# A nanobody against a helical surface of a DUF4443 protein

The surface this nanobody covers is built mostly from helices, with exposed hydrophobic side chains among lysines and flanking loops. It belongs to a DUF4443 domain-containing protein from Candidatus Naiadarchaeales.

Target sequence: MKTLSAPSFANFSDYDLVKALLLISSEPLGRNQLMKKLELTEASTRSLMKKLAAAKFVKTTTKGISLNSAGAGFVNKIKGVLSGPVQINYGNFSIAFRIVNAASMVSVGLEQRDSAIRAGAAGCLVLVYRGNRLILPGGEGMENVYIDIFNGVSQNFKLAEGDAVIVAFANAKRHAEIGAWAAAKTLLLAKNI

Starting nanobody: QVQLQQSGGGLVQAGGSLRLSCAASGRDISGQSFGWFRQAPGKEREFVGGIGGLIRTTTYADSVRGRFTISRDDAKATVYLQMNSLKPEDTAVYYCATDFLGFLVDDPEYYDIWGQGTQVTVSS

Predicted structure:
Amino acid sequence: MKTLSAPSFANFSDYDLVKALLLISSEPLGRNQLMKKLELTEASTRSLMKKLAAAKFVKTTTKGISLNSAGAGFVNKIKGVLSGPVQINYGNFSIAFRIVNAASMVSVGLEQRDSAIRAGAAGCLVLVYRGNRLILPGGEGMENVYIDIFNGVSQNFKLAEGDAVIVAFANAKRHAEIGAWAAAKTLLLAKNI
Amino acid sequence: QVQLQQSGGGLVQAGGSLRLSCAASGRDISGQSFGWFRQAPGKEREFVGGIGGLIRTTTYADSVRGRFTISRDDAKATVYLQMNSLKPEDTAVYYCATDFLGFLVDDPEYYDIWGQGTQVTVSS
Repeated sequence: MKTLSAPSFANFSDYDLVKALLLISSEPLGRNQLMKKLELTEASTRSLMKKLAAAKFVKTTTKGISLNSAGAGFVNKIKGVLSGPVQINYGNFSIAFRIVNAASMVSVGLEQRDSAIRAGAAGCLVLVYRGNRLILPGGEGMENVYIDIFNGVSQNFKLAEGDAVIVAFANAKRHAEIGAWAAAKTLLLAKNI
Repeated sequence: QVQLQQSGGGLVQAGGSLRLSCAASGRDISGQSFGWFRQAPGKEREFVGGIGGLIRTTTYADSVRGRFTISRDDAKATVYLQMNSLKPEDTAVYYCATDFLGFLVDDPEYYDIWGQGTQVTVSS
């Protein structure tokens, strides 16, 4: 059995694939537009586009690639439970995701924090929305330390009872965003969508 | 590194059923997609079906749709291929494969981690 040389997926993450699908759900995008919006090399972007085509989520148009019905279905399932990414004004870069009705899957946020750090973030908070307010599980008394995060989350999301919010932070935007995705993914997988 | 251990093959008469298993030796497979492929003697490896990682949609090749069913059990780190109404043309070595990016792809060149293969022989 022959294998191709290692695919360039080592130069992009699973989040880059999801982000690309979310971006093209709004409008068709060509390779150069995707390269710039994803902040990837041209080679990585080309490999990512090949992966999306091989997964049969996209179709080619005169204005770039767009979602086919399967890709639209995938994006709709994600958007039905996930909001974000949103930049929060805390530290150098902080990126947040909201996950619908995921509070019951959060204990004190260790799994999410570990996943974010493994993916390159400097840290991660997990908030839950209960009783019309945001709560930091296991962090009673720390709310004032993170007031900018609490305010930023409240200002940027329409929160509902039972929601969870991931906030990952890092010195580089890409690390914060990929870290936030890694933490959010633990909750998405737990929801079994 | 992850290894995939396959089981469940064998000889069966046409119209019969078999269930193949693909067990991962690693811990967490919940975000990975899995594909089933088969290779008959003298033919190229072809996609049979698969299941996505993040979104658990199943997909099947036309030749097996309605007869084969894929399922997964993340607690046992195992993916199954239930094969019903088997035909002699289903005779092949069956392979499972996984992709860490979690997107199901029907092209074998997108998979780096493969099971060892399981022979399925369907007699007339």

Nothing here is measured: the structures are predicted, and every binding outcome is computed from them. Numbering is sequential along each chain, without an antibody scheme. Each variant is built on and compared with the reference, the best design so far.

## 1. p.Ile55Phe + p.Arg56Ser

There is reason to expect that p.Ile55Phe + p.Arg56Ser, in CDR2, weakens binding. Phe55 keeps the isoleucine's contacts with target Phe74, Lys77 and Ile193 and adds Ile78, while Ser56 loses the arginine's glancing touch on target Leu189. The ring may be too bulky or the arginine missed; the pair cannot tell us which.

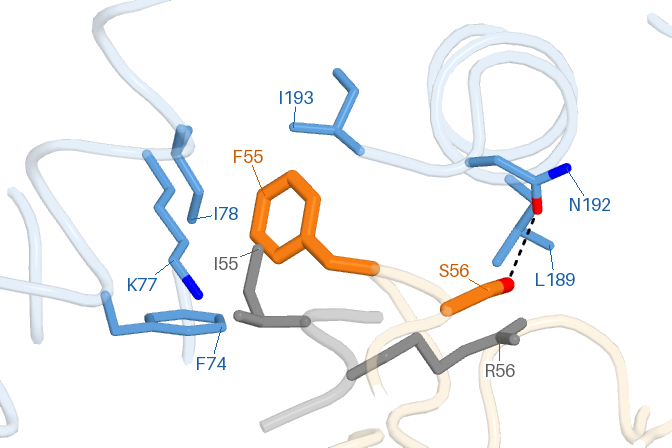
p.Ile55Phe + p.Arg56Ser near target Phe74, Lys77 and Ile193, with old side chains gray, new ones orange and target residues blue. Only one of the repeated predictions is pictured each time, with dashes for its possible hydrogen bonds; the text follows the consensus of the predictions, so the two can differ.

## 2. p.Glu109Trp

Under p.Glu109Trp, predicted binding is much worse. Glu109 in CDR3 rests against target Leu4, but with tryptophan the complex cannot be modelled reliably. A large hydrophobic ring may suit this edge poorly.

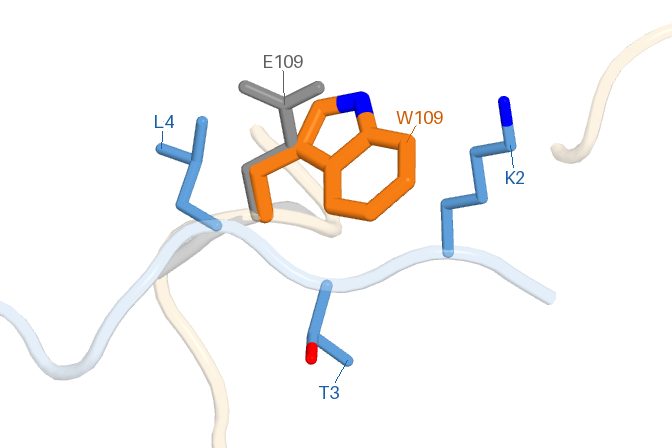
p.Glu109Trp overlaid on the reference pose, beside target Lys2, Thr3 and Leu4.

## 3. p.Ser33Asp

With p.Ser33Asp in place, the binder is predicted to fall far below the reference. Ser33 in CDR1 makes no persistent target contact, yet the variant finds no dependable pose. Contacts do not explain this; perhaps the charge disturbs the binder's own loops.

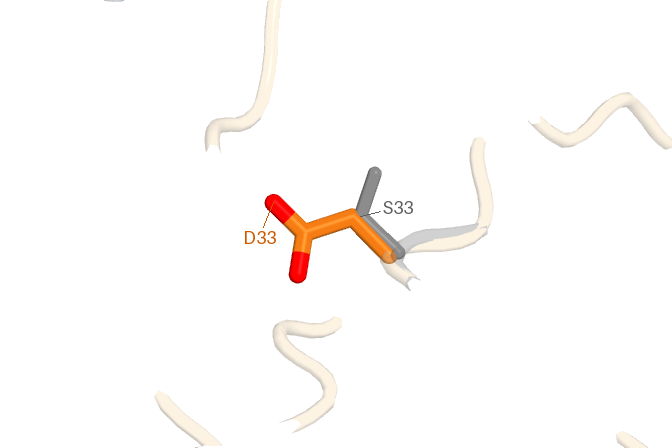
p.Ser33Asp overlaid on the reference pose, with no target residue near enough to draw.

## 4. p.Leu101Phe

Bearing p.Leu101Phe, the binder is expected to bind about as strongly as before. Leu101 in CDR3 lies against target Phe12, Asp14, Leu17 and Lys51, and the ring keeps these and adds Ser13. This partly polar site seems to accept extra hydrophobic bulk without rewarding it.

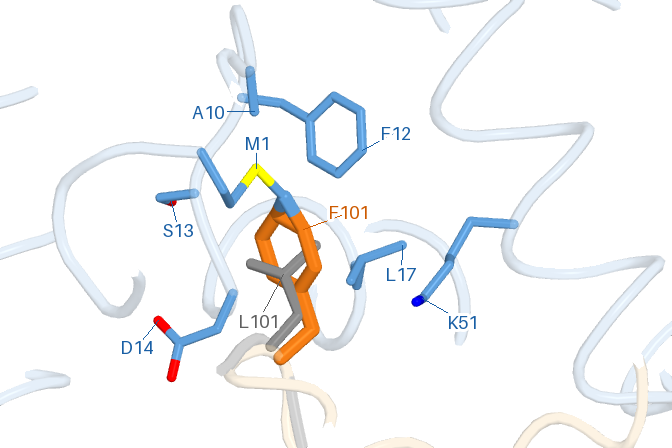
p.Leu101Phe among target Phe12, Ser13, Asp14, Leu17 and Lys51.

## 5. p.Ser30Lys

We can expect p.Ser30Lys to strengthen binding. Ser30 in CDR1 only grazes target Leu189, whereas lysine settles against it, plausibly using its long aliphatic stem. This variant becomes the reference.

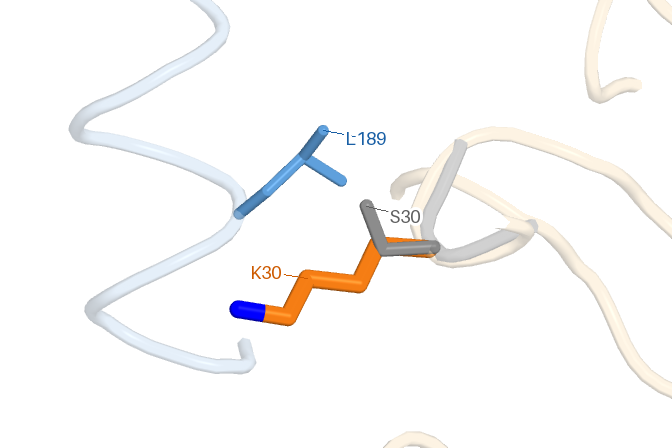
p.Ser30Lys beside target Leu189.

## 6. p.Ile55Val + p.Leu101Gln

Under p.Ile55Val + p.Leu101Gln, computed binding is better. Val55 retains the isoleucine's contacts with target Phe74, Lys77 and Ile193. Gln101 stays against target Asp14 and Leu17 and hydrogen-bonds to Lys51 and the Phe12 backbone, which a leucine side chain cannot do. Binder Leu54, meanwhile, loses target Leu189.

The amide's polar contacts are an attractive explanation, but neither substitution is tested alone. Both are carried forward.

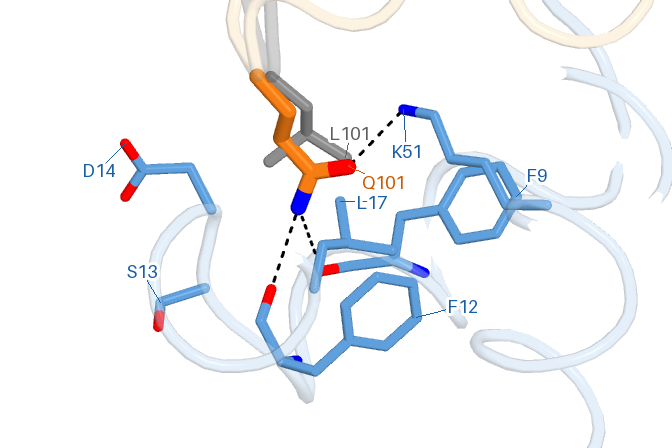
p.Leu101Gln among target Phe12, Asp14, Leu17 and Lys51.

## 7. p.Tyr110Trp

With p.Tyr110Trp in place, the modelled binder greatly underperforms the reference. Tyr110 in CDR3 lies against target Lys51 and Ala54, and tryptophan leaves the binding pose uncertain. Aromatic character alone seems insufficient; the ring's shape or its hydroxyl may matter.

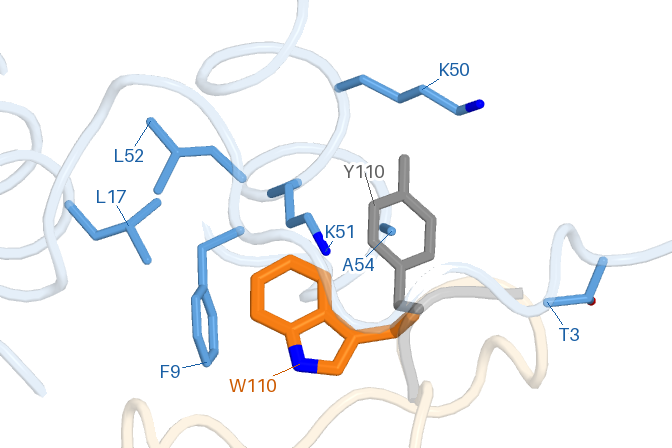
p.Tyr110Trp near target Lys50, Lys51 and Ala54.

## 8. p.Arg56Gln

Bearing p.Arg56Gln, the binder has essentially unchanged predicted affinity. Arg56 in the current reference hydrogen-bonds to target Asn192, while glutamine merely brushes Asn192 and Ile193. That bond apparently contributes little, though the arginine stays.

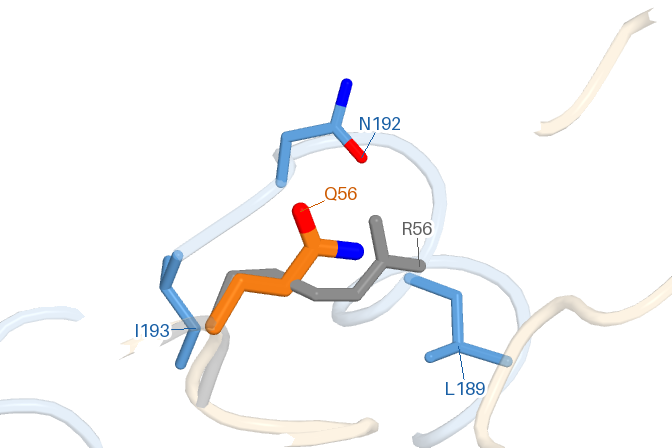
p.Arg56Gln beside target Leu189, Asn192 and Ile193.

## 9. p.Leu54Phe

There is reason to expect that p.Leu54Phe makes binding far weaker. Leu54 in CDR2 nestles against target Trp181 and Leu188, and phenylalanine yields no trustworthy complex. Both are hydrophobic, so I suspect the larger, rigid ring does not fit.

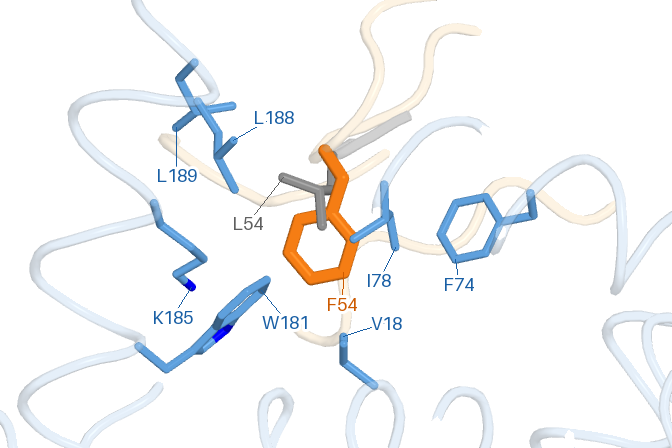
p.Leu54Phe near target Ile78, Trp181, Leu188 and Leu189.

## 10. p.Val105Tyr + p.Glu109Leu

Under p.Val105Tyr + p.Glu109Leu, predicted binding is far worse. Tyr105 in CDR3 meets the same target residues as valine: Lys51, Ala54 and Ala55. Leu109 loses the glutamate's faint contact with target Thr3.

These small contact changes hardly account for the drop. Position 109 has now fared badly with tryptophan and leucine, but crowding at 105 could also be responsible here.

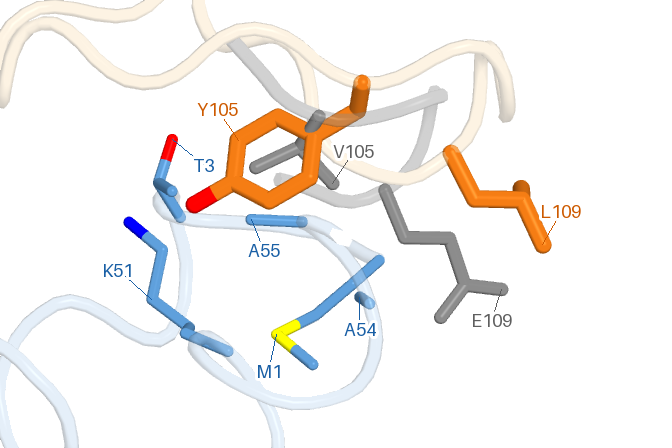
p.Val105Tyr + p.Glu109Leu near target Thr3, Lys51, Ala54 and Ala55.

## 11. p.Phe103Leu

With p.Phe103Leu in place, the binder is predicted to trail the reference. Phe103 in CDR3 occupies a hydrophobic pocket formed by target Leu17, Val18, Leu21, Phe57 and Phe74. Leucine keeps Leu17 and Phe57 and picks up target Ala55, but loses the rest, suggesting that it underfills the pocket. Binder Leu54 regains target Leu189, which is not enough to compensate.

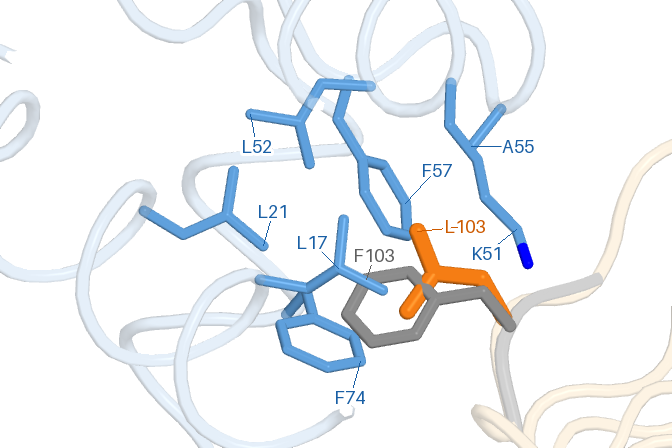
p.Phe103Leu among target Leu17, Leu21, Ala55, Phe57 and Phe74.

## 12. p.Phe103Thr

Bearing p.Phe103Thr, the binder is expected to bind much less strongly. No convincing pose remains. Threonine is smaller than leucine and brings a hydroxyl to the same nonpolar pocket, which probably explains the steeper loss.

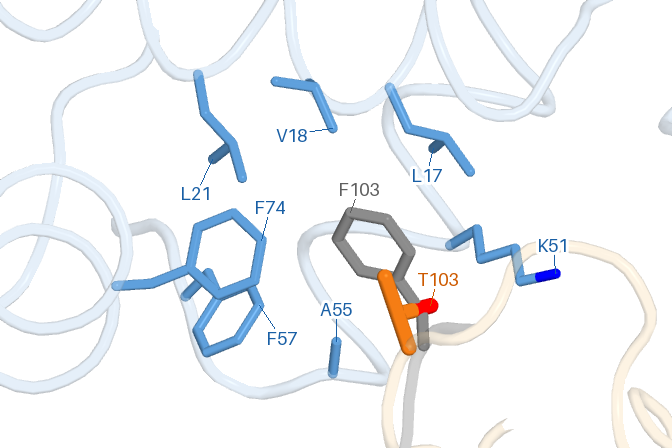
p.Phe103Thr overlaid on the reference pose, near target Leu17, Val18, Leu21, Phe57 and Phe74.

## 13. p.Tyr110Asp

We can expect p.Tyr110Asp to weaken binding greatly. A carboxylate might in principle pair with target Lys51, but the complex no longer models reliably. Charge seems no replacement for tyrosine's fit against target Lys51 and Ala54.

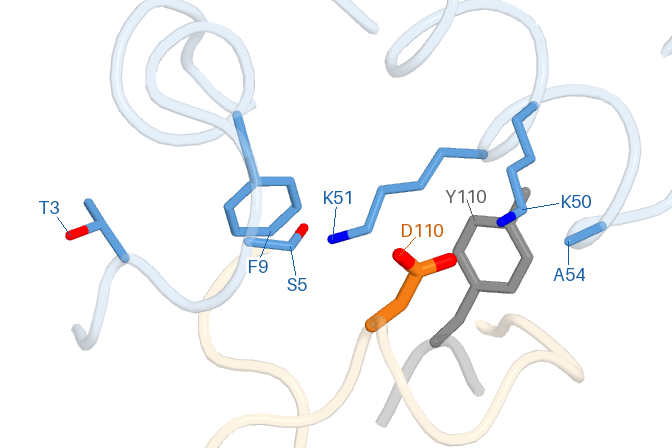
p.Tyr110Asp near target Lys50, Lys51 and Ala54.

## 14. p.Gly31Tyr + p.Asp106Ala

Under p.Gly31Tyr + p.Asp106Ala, computed binding is worse. Gly31 in CDR1 only skims target Leu189, whereas tyrosine lies against it and Lys185; binder Lys30 and Leu54 also gain contact with Leu189. In CDR3, Ala106 gives up the aspartate's salt bridge to target Lys56 and just grazes Ala54.

Losing either that bridge without replacement or the glycine's flexibility might outweigh the added packing.

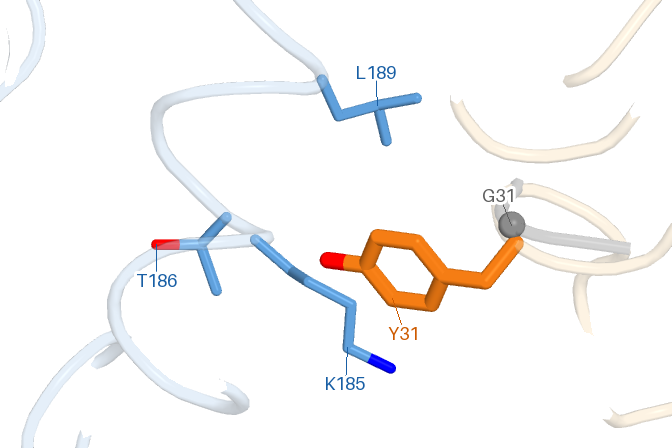
p.Gly31Tyr beside target Lys185, Thr186 and Leu189.

## 15. p.Asp106Tyr

With p.Asp106Tyr in place, the binder is predicted to outbind the reference. The salt bridge to target Lys56 again disappears, but Tyr106 lies against target Ala55 and Lys56 and makes a main-chain hydrogen bond with the Ala54 backbone. Binder Leu54 also picks up target Leu189, and binder Arg56 packs against target Ile193.

The bridge thus seems dispensable when replaced by close packing, which alanine cannot offer. This variant becomes the reference.

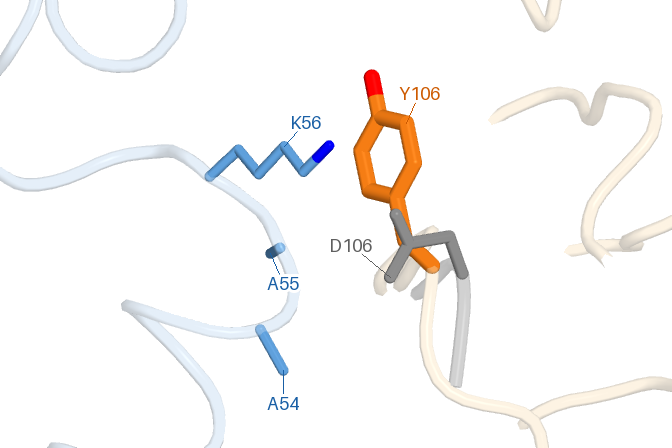
p.Asp106Tyr beside target Ala54, Ala55 and Lys56.

## 16. p.Gln101Leu + p.Tyr110Arg

Bearing p.Gln101Leu + p.Tyr110Arg, the binder has far lower predicted affinity, with no reliable pose. Leucine cannot make Gln101's hydrogen bonds to target Phe12 and Lys51, and arginine puts positive charge near that lysine. Earlier references tolerate Leu101, while the other Tyr110 replacements fare badly, so I suspect the arginine more, though the pair does not isolate it.

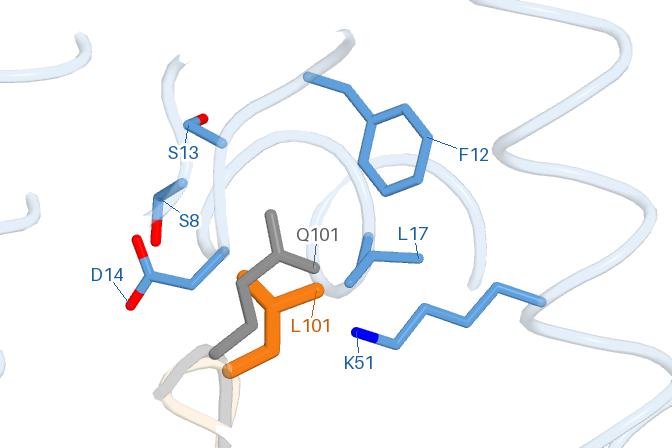
p.Gln101Leu overlaid on the reference pose, near target Phe12, Asp14, Leu17 and Lys51.

## 17. p.Phe103Arg + p.Tyr106Ser

There is reason to expect that p.Phe103Arg + p.Tyr106Ser makes binding much weaker. The model cannot place this binder with confidence. Arginine would bring charge into Phe103's hydrophobic pocket, and serine removes the ring lying against target Ala55 and Lys56. Either could be costly.

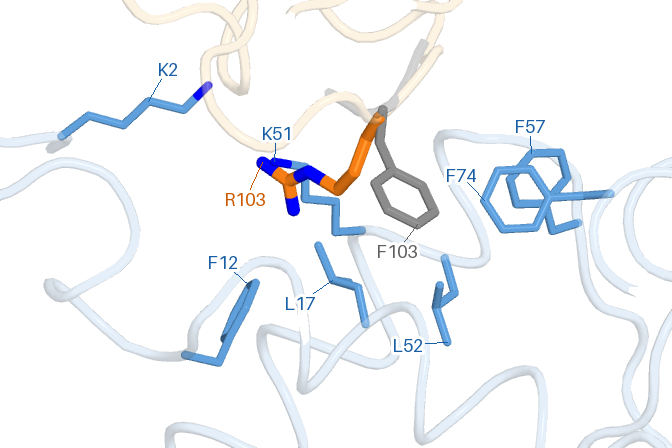
p.Phe103Arg overlaid on the reference pose, near target Leu17, Phe57 and Phe74.

## The final design and the target's preferences

The best design overall is variant 15, carrying p.Ser30Lys + p.Ile55Val + p.Leu101Gln + p.Asp106Tyr. Its interface is modelled confidently, and its predicted binding is far better than the starting nanobody's.

Final sequence: QVQLQQSGGGLVQAGGSLRLSCAASGRDIKGQSFGWFRQAPGKEREFVGGIGGLVRTTTYADSVRGRFTISRDDAKATVYLQMNSLKPEDTAVYYCATDFQGFLVYDPEYYDIWGQGTQVTVSS

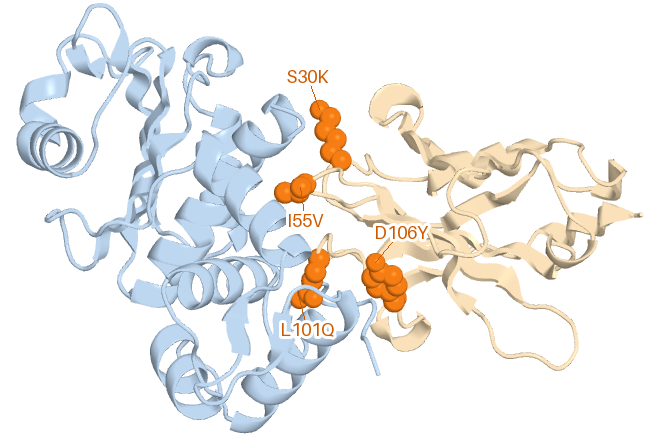
The final complex, with the target pale blue, the binder pale orange and side chains that differ from the start as orange spheres.

The predictions favor closely fitted hydrophobic anchors: binder Phe103 in the pocket between target Leu17, Phe57 and Phe74, and binder Leu54 against target Ile78, Trp181, Leu188 and Leu189. Beside them, a compact aliphatic residue at binder position 55 suits target Phe74 and Lys77.

Around target Lys51, they favor polar partners with good packing. Binder Asp99 supplies a salt bridge, though it is never varied; Gln101 supplies hydrogen bonds; and Val105, Tyr106 and Tyr110 cover the stretch from target Lys51 to Lys56. Binder position 56 tolerates glutamine, and lysine is favored at 30, although its Leu189 contact is not a steady feature of the final interface.

The predictions argue against smaller or polar residues at binder position 103, phenylalanine at 54, replacing Tyr110, aspartate at 33 and large hydrophobic residues at 109. Added bulk is favored only in particular places, as at 106, where a ring can lie along the target surface.